Scientist: The target is a bacterial ribosomal subunit interface protein: MQIQINSDRNIQADERLAEFVRETLQNKLSRFADHVTRIEVHLSDENGHTKHDGNDKRCLLEARPEGMEPIAITEHAATVGQAVSGAADKMQRKLSSAIGKLRDKHTRAGSPDFSEPEAADPVDEVS

The starting nanobody, numbered sequentially along its chain, is: QVQLQESGGGLVQAGGSLRLSCTTSGLTSSINNISWFRQAPGEEREFVGAIGLRYGVTDYADSVKGRFTISRDNAKNTFYLQMNSLKTEDTAVYYCAAFRYSRGTLTPSYSYWGQGTQVTVSS

Here is the predicted structure of the unmutated complex.
């Protein structure tokens, strides 16, 4: 499963923001990785248009689960971090419900194989 | 080497509390989170909760949300699972785990596990 992060011109996406988004999605959504091919993240700042309510940051998440229609959710918050976290929570609930229905039909094992390492932590040469 | 060791398990009455510890060494920058799992006899290993190593983002399974809390002590490389309002169905061996992710992915490329600590909740 790949994470794609896009931002509108009103959001300065730097390395720190991208790392926070990746950590948040990994913590909250990685258990669905076997069922979802891609997650797209769209960050925007609705500056001036929502100033009075203070929730002018927006995060749109779109997940593409295999064998199902794409799932999209939107969250608004005062900060980009809060918008990302709230969107991830909503997506987690939607994916849990959708994939839980599939697991009930297929009686699939509940977890990926966490008991066996697929690769050691490599001492890889930097190229 | 990434190494993990759980401690603090034991016998506790239903409604009680217990705190587990996960002492870590050798965590590298490619390790994204510390997670807790549990496994009852004859059952599959079940996710309990996770904490991110850079920003402290937490997540919990619905069955434990509001009762369990993960925290960390950076000075001691130790992570805690505070378990409150324990129920008999919480009886299991509890494991802490660390996961390494390839850049830009949600699938762990490798996992590191402790040996587990038994938690028994009596009625």
């Amino acid at each position: 499963m790949q994470i794609q992060i896009n931002s509108d011109r009103n959001i300065q996406a730097d390395e720190r923001l991208a790392e926070f988004v990746r950590e948040t999605l990994q913590n909250k959504l990685s258990r669905f990785a076997d069922h979802v091919t891609r997650i797209e993240v769209h960050l925007s700042d609705e500056n001036g248009h929502t100033k009075h309510d203070g929730n002018d940051k927006r995060c749109l998440l779109e997940a593409r689960p295999e064998g199902m229609e794409p799932i999209a959710i939107t969250e608004h918050a005062a900060t980009v971090g809060q918008a990302v976290s709230g969107a991830a929570d909503k997506m987690q609930r939607k994916l849990s419900s959708a994939i839980g229905k599939l697991r009930d039909k297929h009686t699939r094992a509940g977890s990926p194989d966490f008991s066996e390492p697929e690769a050691a932590d490599p001492v890889d040469e930097v190229s | 080497q990434v190494q993990l060791q759980e401690s603090g398990g034991g016998l506790v009455q239903a409604g009680g509390s217990l705190r587990l510890s996960c002492t870590t060494s050798g965590l590298t920058s490619s390790i994204n989170n510390i997670s807790w799992f549990r496994q009852a006899p004859g059952e599959e290993r079940e996710f309990v909760g996770a904490i991110g190593l850079r920003y402290g983002v937490t997540d919990y399974a619905d069955s434990v949300k509001g009762r369990f809390t993960i925290s960390r002590d950076n000075a001691k490389n130790t992570f805690y699972l505070q378990m409150n309002s324990l129920k008999t169905e919480d009886t299991a061996v509890y494991y802490c785990a660390a996961f390494r992710y390839s850049r830009g992915t949600l699938t762990p490329s490798y996992s590191y596990w402790g040996q587990g600590t038994q938690v028994t909740v009596s009625s």

Colleague: All structures and binding effects here are computed estimates that only experiments could confirm.

Scientist: What happens to binding with G104A and L106Y in the nanobody's CDR3? G104 makes a backbone hydrogen bond with target I3, while L106 makes one with target M1 and nestles among M1, I3, L25, Q26, L29, S30 and I39.

Colleague: Predicted binding decreases sharply, and no reliable pose emerges. Tyrosine may overfill that largely hydrophobic site, or alanine may restrict the loop.

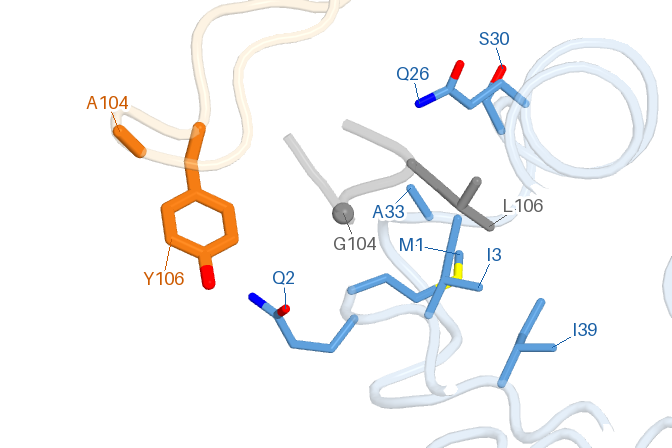
G104A and L106Y near target M1, I3 and Q26, with old side chains gray, new ones orange and target residues blue. Here and below, any dashes link polar atoms that lie close in one sampled model; the text goes by what most predictions agree on, which may be fewer bonds.

Scientist: Are R54L and L106I beneficial, detrimental or neutral? R54, in CDR2, forms a salt bridge with target E19, and L106 occupies that same site.

Colleague: Neutral in the prediction, so the starting design remains the parent. L54 rests against target E19 instead, and I106 keeps leucine's packing partners but loses the backbone bond to M1. The salt bridge seems dispensable.

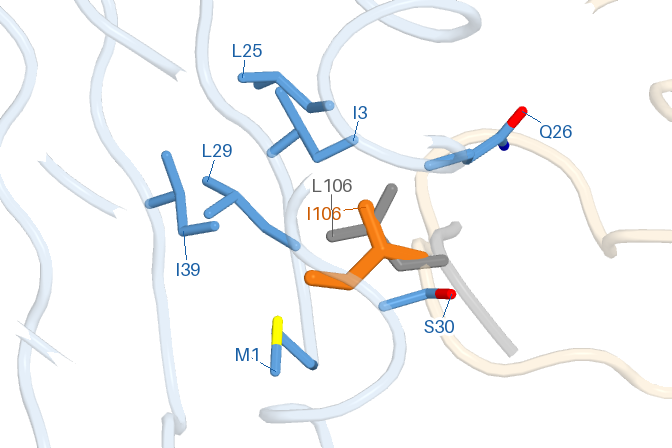
L106I among target M1, I3, L25, L29 and I39.

Scientist: Is binding worse or better with N33K and G52H? N33, in CDR1, hydrogen-bonds to target N27, and G52, in CDR2, only grazes target E23 and N27.

Colleague: Much worse, as modelled, with no dependable pose. Both side chains grow, perhaps crowding the target helix.

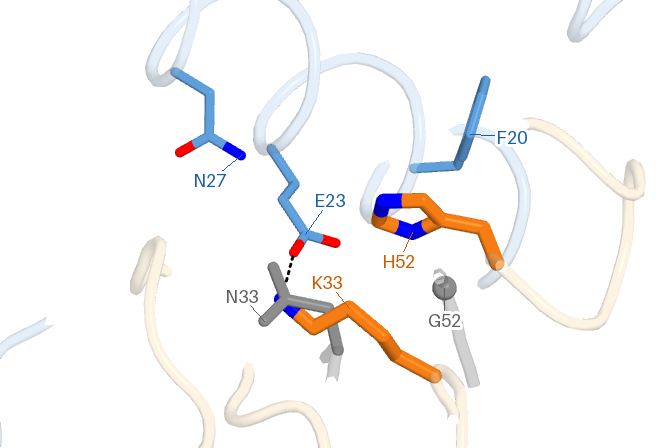
N33K and G52H near target F20, E23 and N27.

Scientist: Would S30D, Y55W and V57Y be an upgrade? Nanobody S30 has no lasting contact. Y55 lies against target E19, F20 and E23 and hydrogen-bonds to the R16 backbone, while V57 touches target F20 and T24.

Colleague: No, a large predicted downgrade, without a credible pose. The bigger rings may not fit against the helix, though the added charge could also matter.

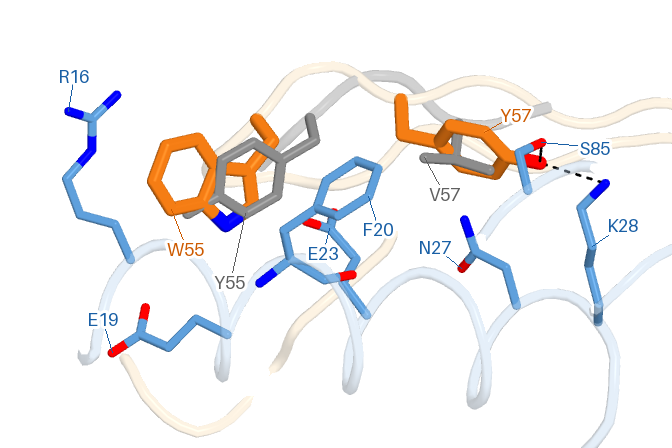
Y55W and V57Y near target E19, F20, E23 and N27.

Scientist: Do Y55I and P108V give a stronger binder, a weaker one or no change? Y55 has those helix contacts, and P108, in CDR3, has no consistent partner.

Colleague: A stronger binder by prediction, and this mutant becomes the parent. I55 gives up the bond to target R16 but still covers E19, F20 and E23. V108 touches target A33 and pairs with the M1 backbone, plausibly because valine has the amide hydrogen that proline lacks. The pose shifts, with L106 replacing G104 as backbone partner of target I3. Either mutation could drive the gain.

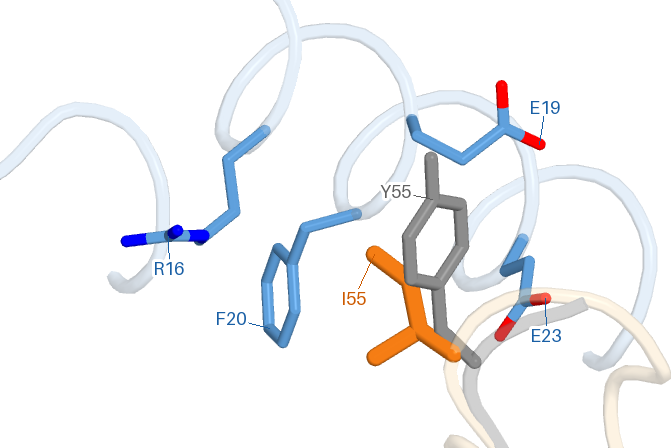
Y55I beside target R16, E19, F20 and E23.

Scientist: What do I55Y and T105S do to target engagement? I55 covers target E19, F20 and E23, while T105, in CDR3, brushes target Q2 and I3.

Colleague: Probably far weaker engagement, as the prediction finds no convincing pose. Tyrosine was accommodated originally, so perhaps it suits the shifted pose poorly, or threonine's branching helps shape CDR3.

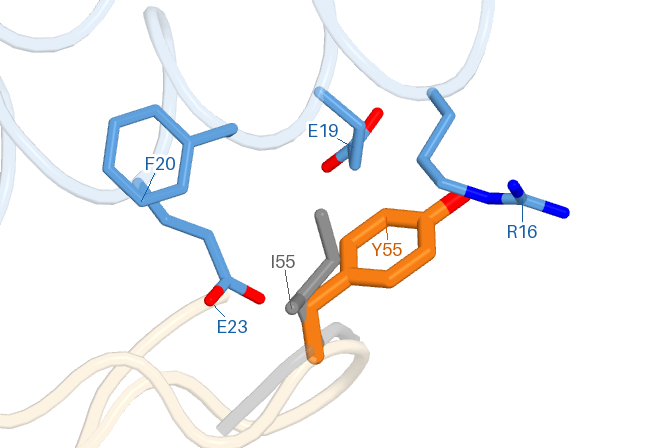
I55Y near target R16, E19, F20 and E23.

Scientist: What happens with A50I, D59E and S111R? In CDR2, A50 touches target N27, and D59 salt-bridges to target K28 while lying near the like-charged D89. S111, in CDR3, makes no regular contact.

Colleague: Predicted binding decreases. I50 still touches target N27, E59 keeps the bridge, and R111 finds no partner. The pose moves, separating framework F37 from target R31 and L106 from target I5. The larger side chains may nudge the nanobody aside.

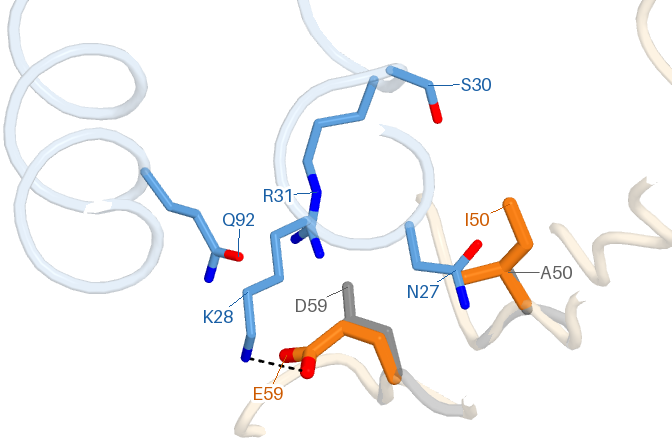
A50I and D59E near target N27, K28 and R31.

Scientist: How would you label R54G with S111G? R54 leans on and salt-bridges to target E19, and its backbone bonds to E23. S111 has no stable partner.

Colleague: Strongly detrimental in the model, with no trustworthy pose. Leucine was tolerated at 54, so lost packing or looser loops seem likelier causes than lost charge.

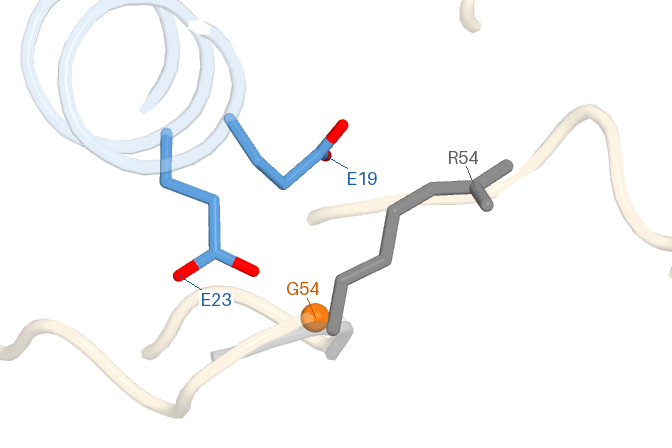
R54G near target E19 and E23.

Scientist: Worse or better with G52D and R54N? G52 skims target E23 and N27, and R54 pairs with target E19.

Colleague: Predicted to be much worse, with no clear pose. Aspartate may crowd the helix and repel target E23, although the mutation at 54 could contribute.

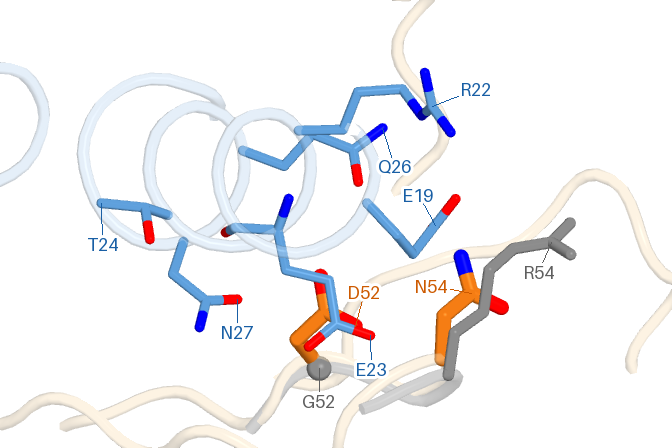
G52D and R54N near target E19, E23 and N27.

Scientist: Suppose someone swaps in D59N and L106I. Is that an upgrade? D59 bridges to target K28, and L106 now contacts target I3, I5, R22 and Q26.

Colleague: No, a steep computed downgrade. The pose shifts, N59 hydrogen-bonds to the target N27 backbone but has no salt bridge, and I106 loses target I5. Since L106I appeared in a neutral mutant earlier, I suspect the missing charge.

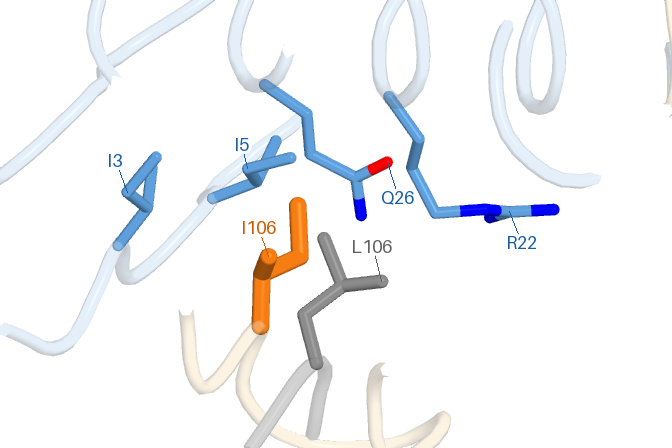
L106I beside target I3, I5, R22 and Q26.

Scientist: Stronger, weaker or unchanged with T58I and L106I? T58, in CDR2, hardly reaches target N27, and L106 has the contacts just described.

Colleague: A stronger predicted binder, and the new parent. I58 remains peripheral, and I106 again loses target I5 while keeping its backbone bond to I3. As the pose adjusts, nanobody N32 and F99 meet target Q26, and T105 meets target Q2. The contacts don't reveal which mutation helps, but the result adds to the suspicion against D59N.

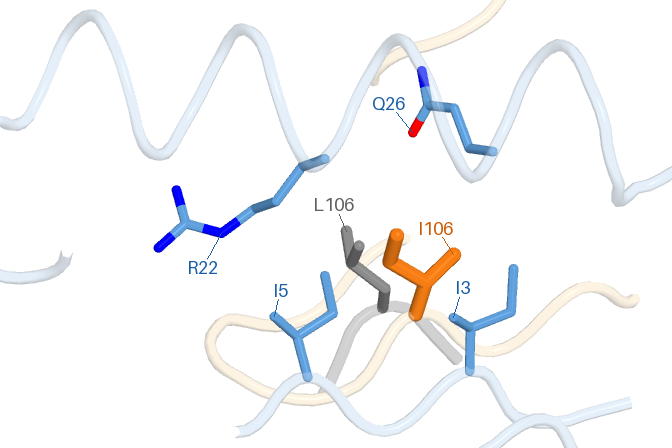
L106I with target I3, I5, R22 and Q26.

Scientist: What consequence do you predict for G52H, I55Y and V108P? G52 grazes the target helix, I55 touches its R16, E19, F20 and E23, and V108 contacts target M1, S30 and A33.

Colleague: Probably much weaker engagement, with no settled pose. Proline cannot donate a backbone hydrogen bond to target M1, and both ring substitutions have appeared in poorly faring mutants, so any could be responsible.

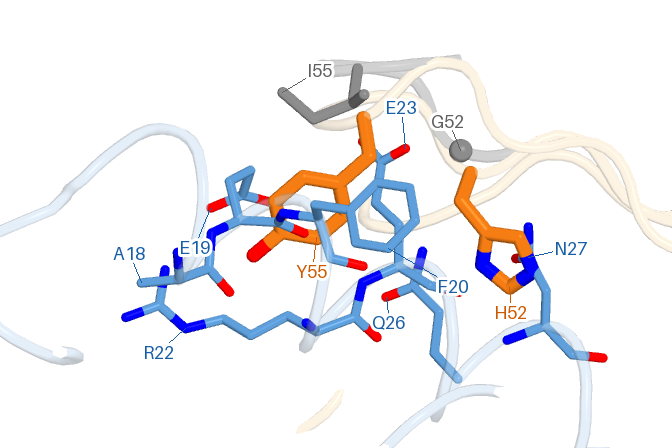
G52H and I55Y near target E19, F20, E23 and N27.

Scientist: What happens to binding with R54V, V57S and I58A? R54 bridges to target E19, V57 rests on target F20 and E23, and I58 only brushes target N27.

Colleague: Predicted binding increases, making this the parent. V54 packs against target E19 without a salt bridge, and A58 stays marginal. S57 adds side-chain hydrogen bonds to target E23 and N27, and in the shifted pose the G52 backbone also bonds to N27. A small hydroxyl seems well matched to these polar partners, though its effect isn't isolated.

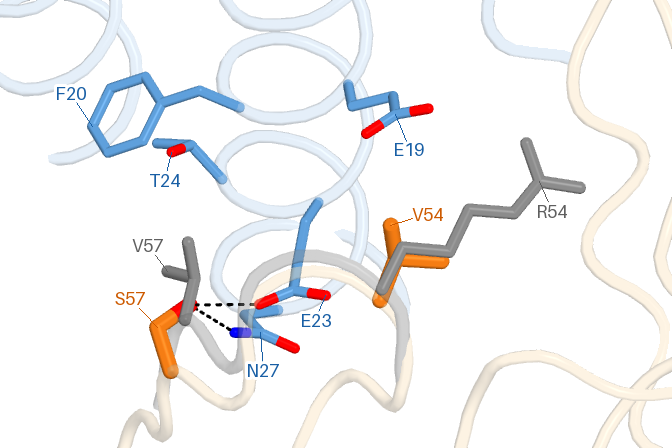
R54V and V57S beside target E19, F20, E23 and N27.

Scientist: Beneficial, detrimental or neutral for I51F and G52D? I51, in CDR2, has only glancing contact with target N27, to which the G52 backbone bonds.

Colleague: Heavily detrimental by prediction, with no reliable pose. Aspartate may again obstruct the close approach, or phenylalanine may distort the loop's base.

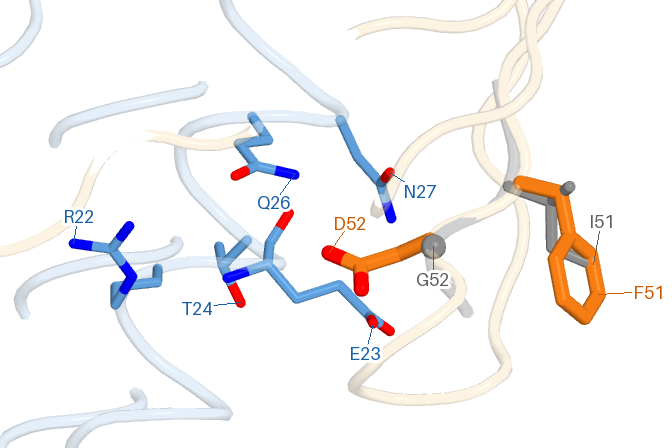
I51F and G52D near target E23, Q26 and N27.

Scientist: Worse or better with G52L and I106M? G52 has that bond, while I106 pairs with the target I3 backbone and touches I3, R22 and Q26.

Colleague: Far worse, as computed, and no pose is convincing. Histidine, aspartate and leucine at 52 all accompany this result, suggesting a shortage of room, although each comes with other mutations.

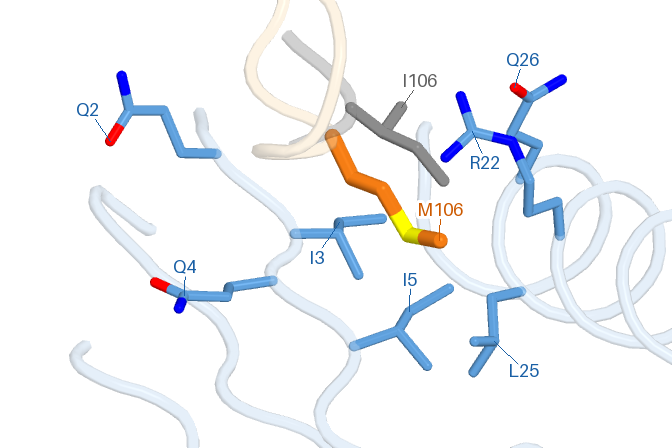
I106M near target I3, I5, R22 and Q26.

Scientist: Would S57G and G104R be an upgrade? S57 bonds to target E23 and N27 through both backbone and side chain, and G104 now has no steady partner.

Colleague: No, a major predicted downgrade. G57 keeps only the backbone bonds, G52 loses target N27, and I55 loses target E19. R104 gains a backbone bond with target I5, and nanobody N32 and N33 gain hydrogen bonds too. These apparently can't offset losing the hydroxyl, unless arginine itself does harm.

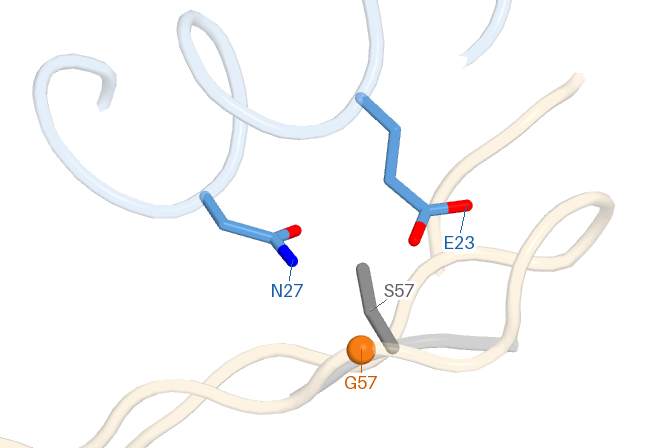
S57G beside target E23 and N27.

Scientist: Stronger, weaker or no change with S57T and F99L? S57 has those same bonds, and F99, in CDR3, lies against target Q26.

Colleague: A weaker binder in the prediction. T57 preserves the hydrogen bonds, L99 touches target Q26 and S30, and V108 trades target A33 for I3. The contacts don't readily explain the decline.

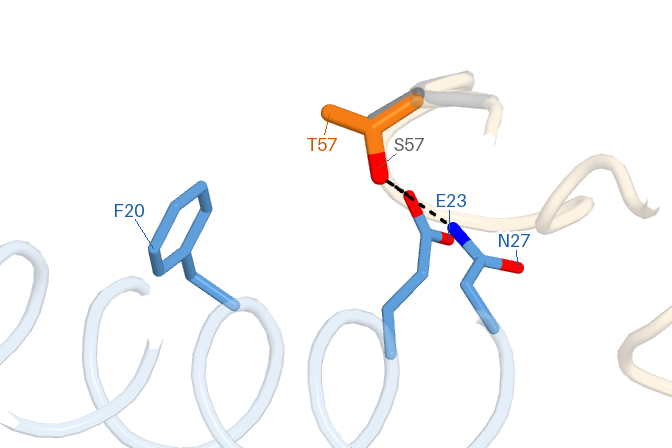
S57T beside target F20, E23 and N27.

Scientist: Which design comes out best overall?

Colleague: The one carrying R54V, Y55I, V57S, T58A, L106I and P108V. It has a confidently modelled interface and is predicted to bind far better than the starting design: QVQLQESGGGLVQAGGSLRLSCTTSGLTSSINNISWFRQAPGEEREFVGAIGLVIGSADYADSVKGRFTISRDNAKNTFYLQMNSLKTEDTAVYYCAAFRYSRGTITVSYSYWGQGTQVTVSS

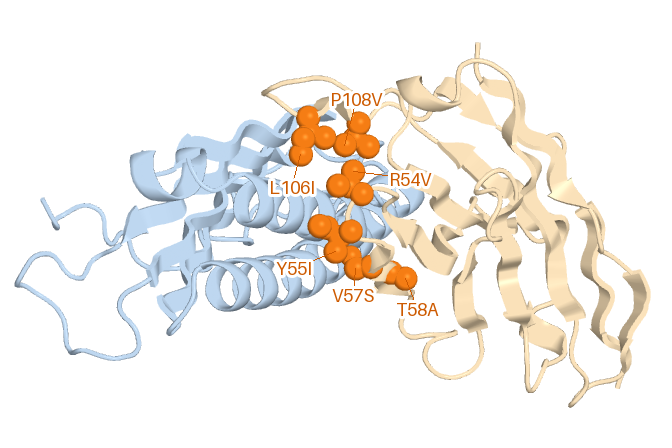
The final complex, with the target pale blue, the nanobody pale orange and side chains that differ from the start as orange spheres.

Scientist: So what does this target want from a binder?

Colleague: The predictions favor a compact CDR2 against the target's helix, with glycine at 52, aliphatic side chains at 54 and 55 over target E19 and F20, and serine at 57 bonding to target E23 and N27. Aspartate at 59 complements target K28 and R31, while F99 covers target Q26. In CDR3, they favor branched hydrophobic residues at 106 and 108, whose backbones pair with the target's first strand at I3 and M1. Framework F47 rests on target R31, and E44 bridges to target R103.

They argue against any tested replacement of G52, large rings at 55, 57 or 106, glycine at 54 or 57, neutralizing D59 and restoring proline at 108. Every mutant combines mutations, so these preferences remain inferences.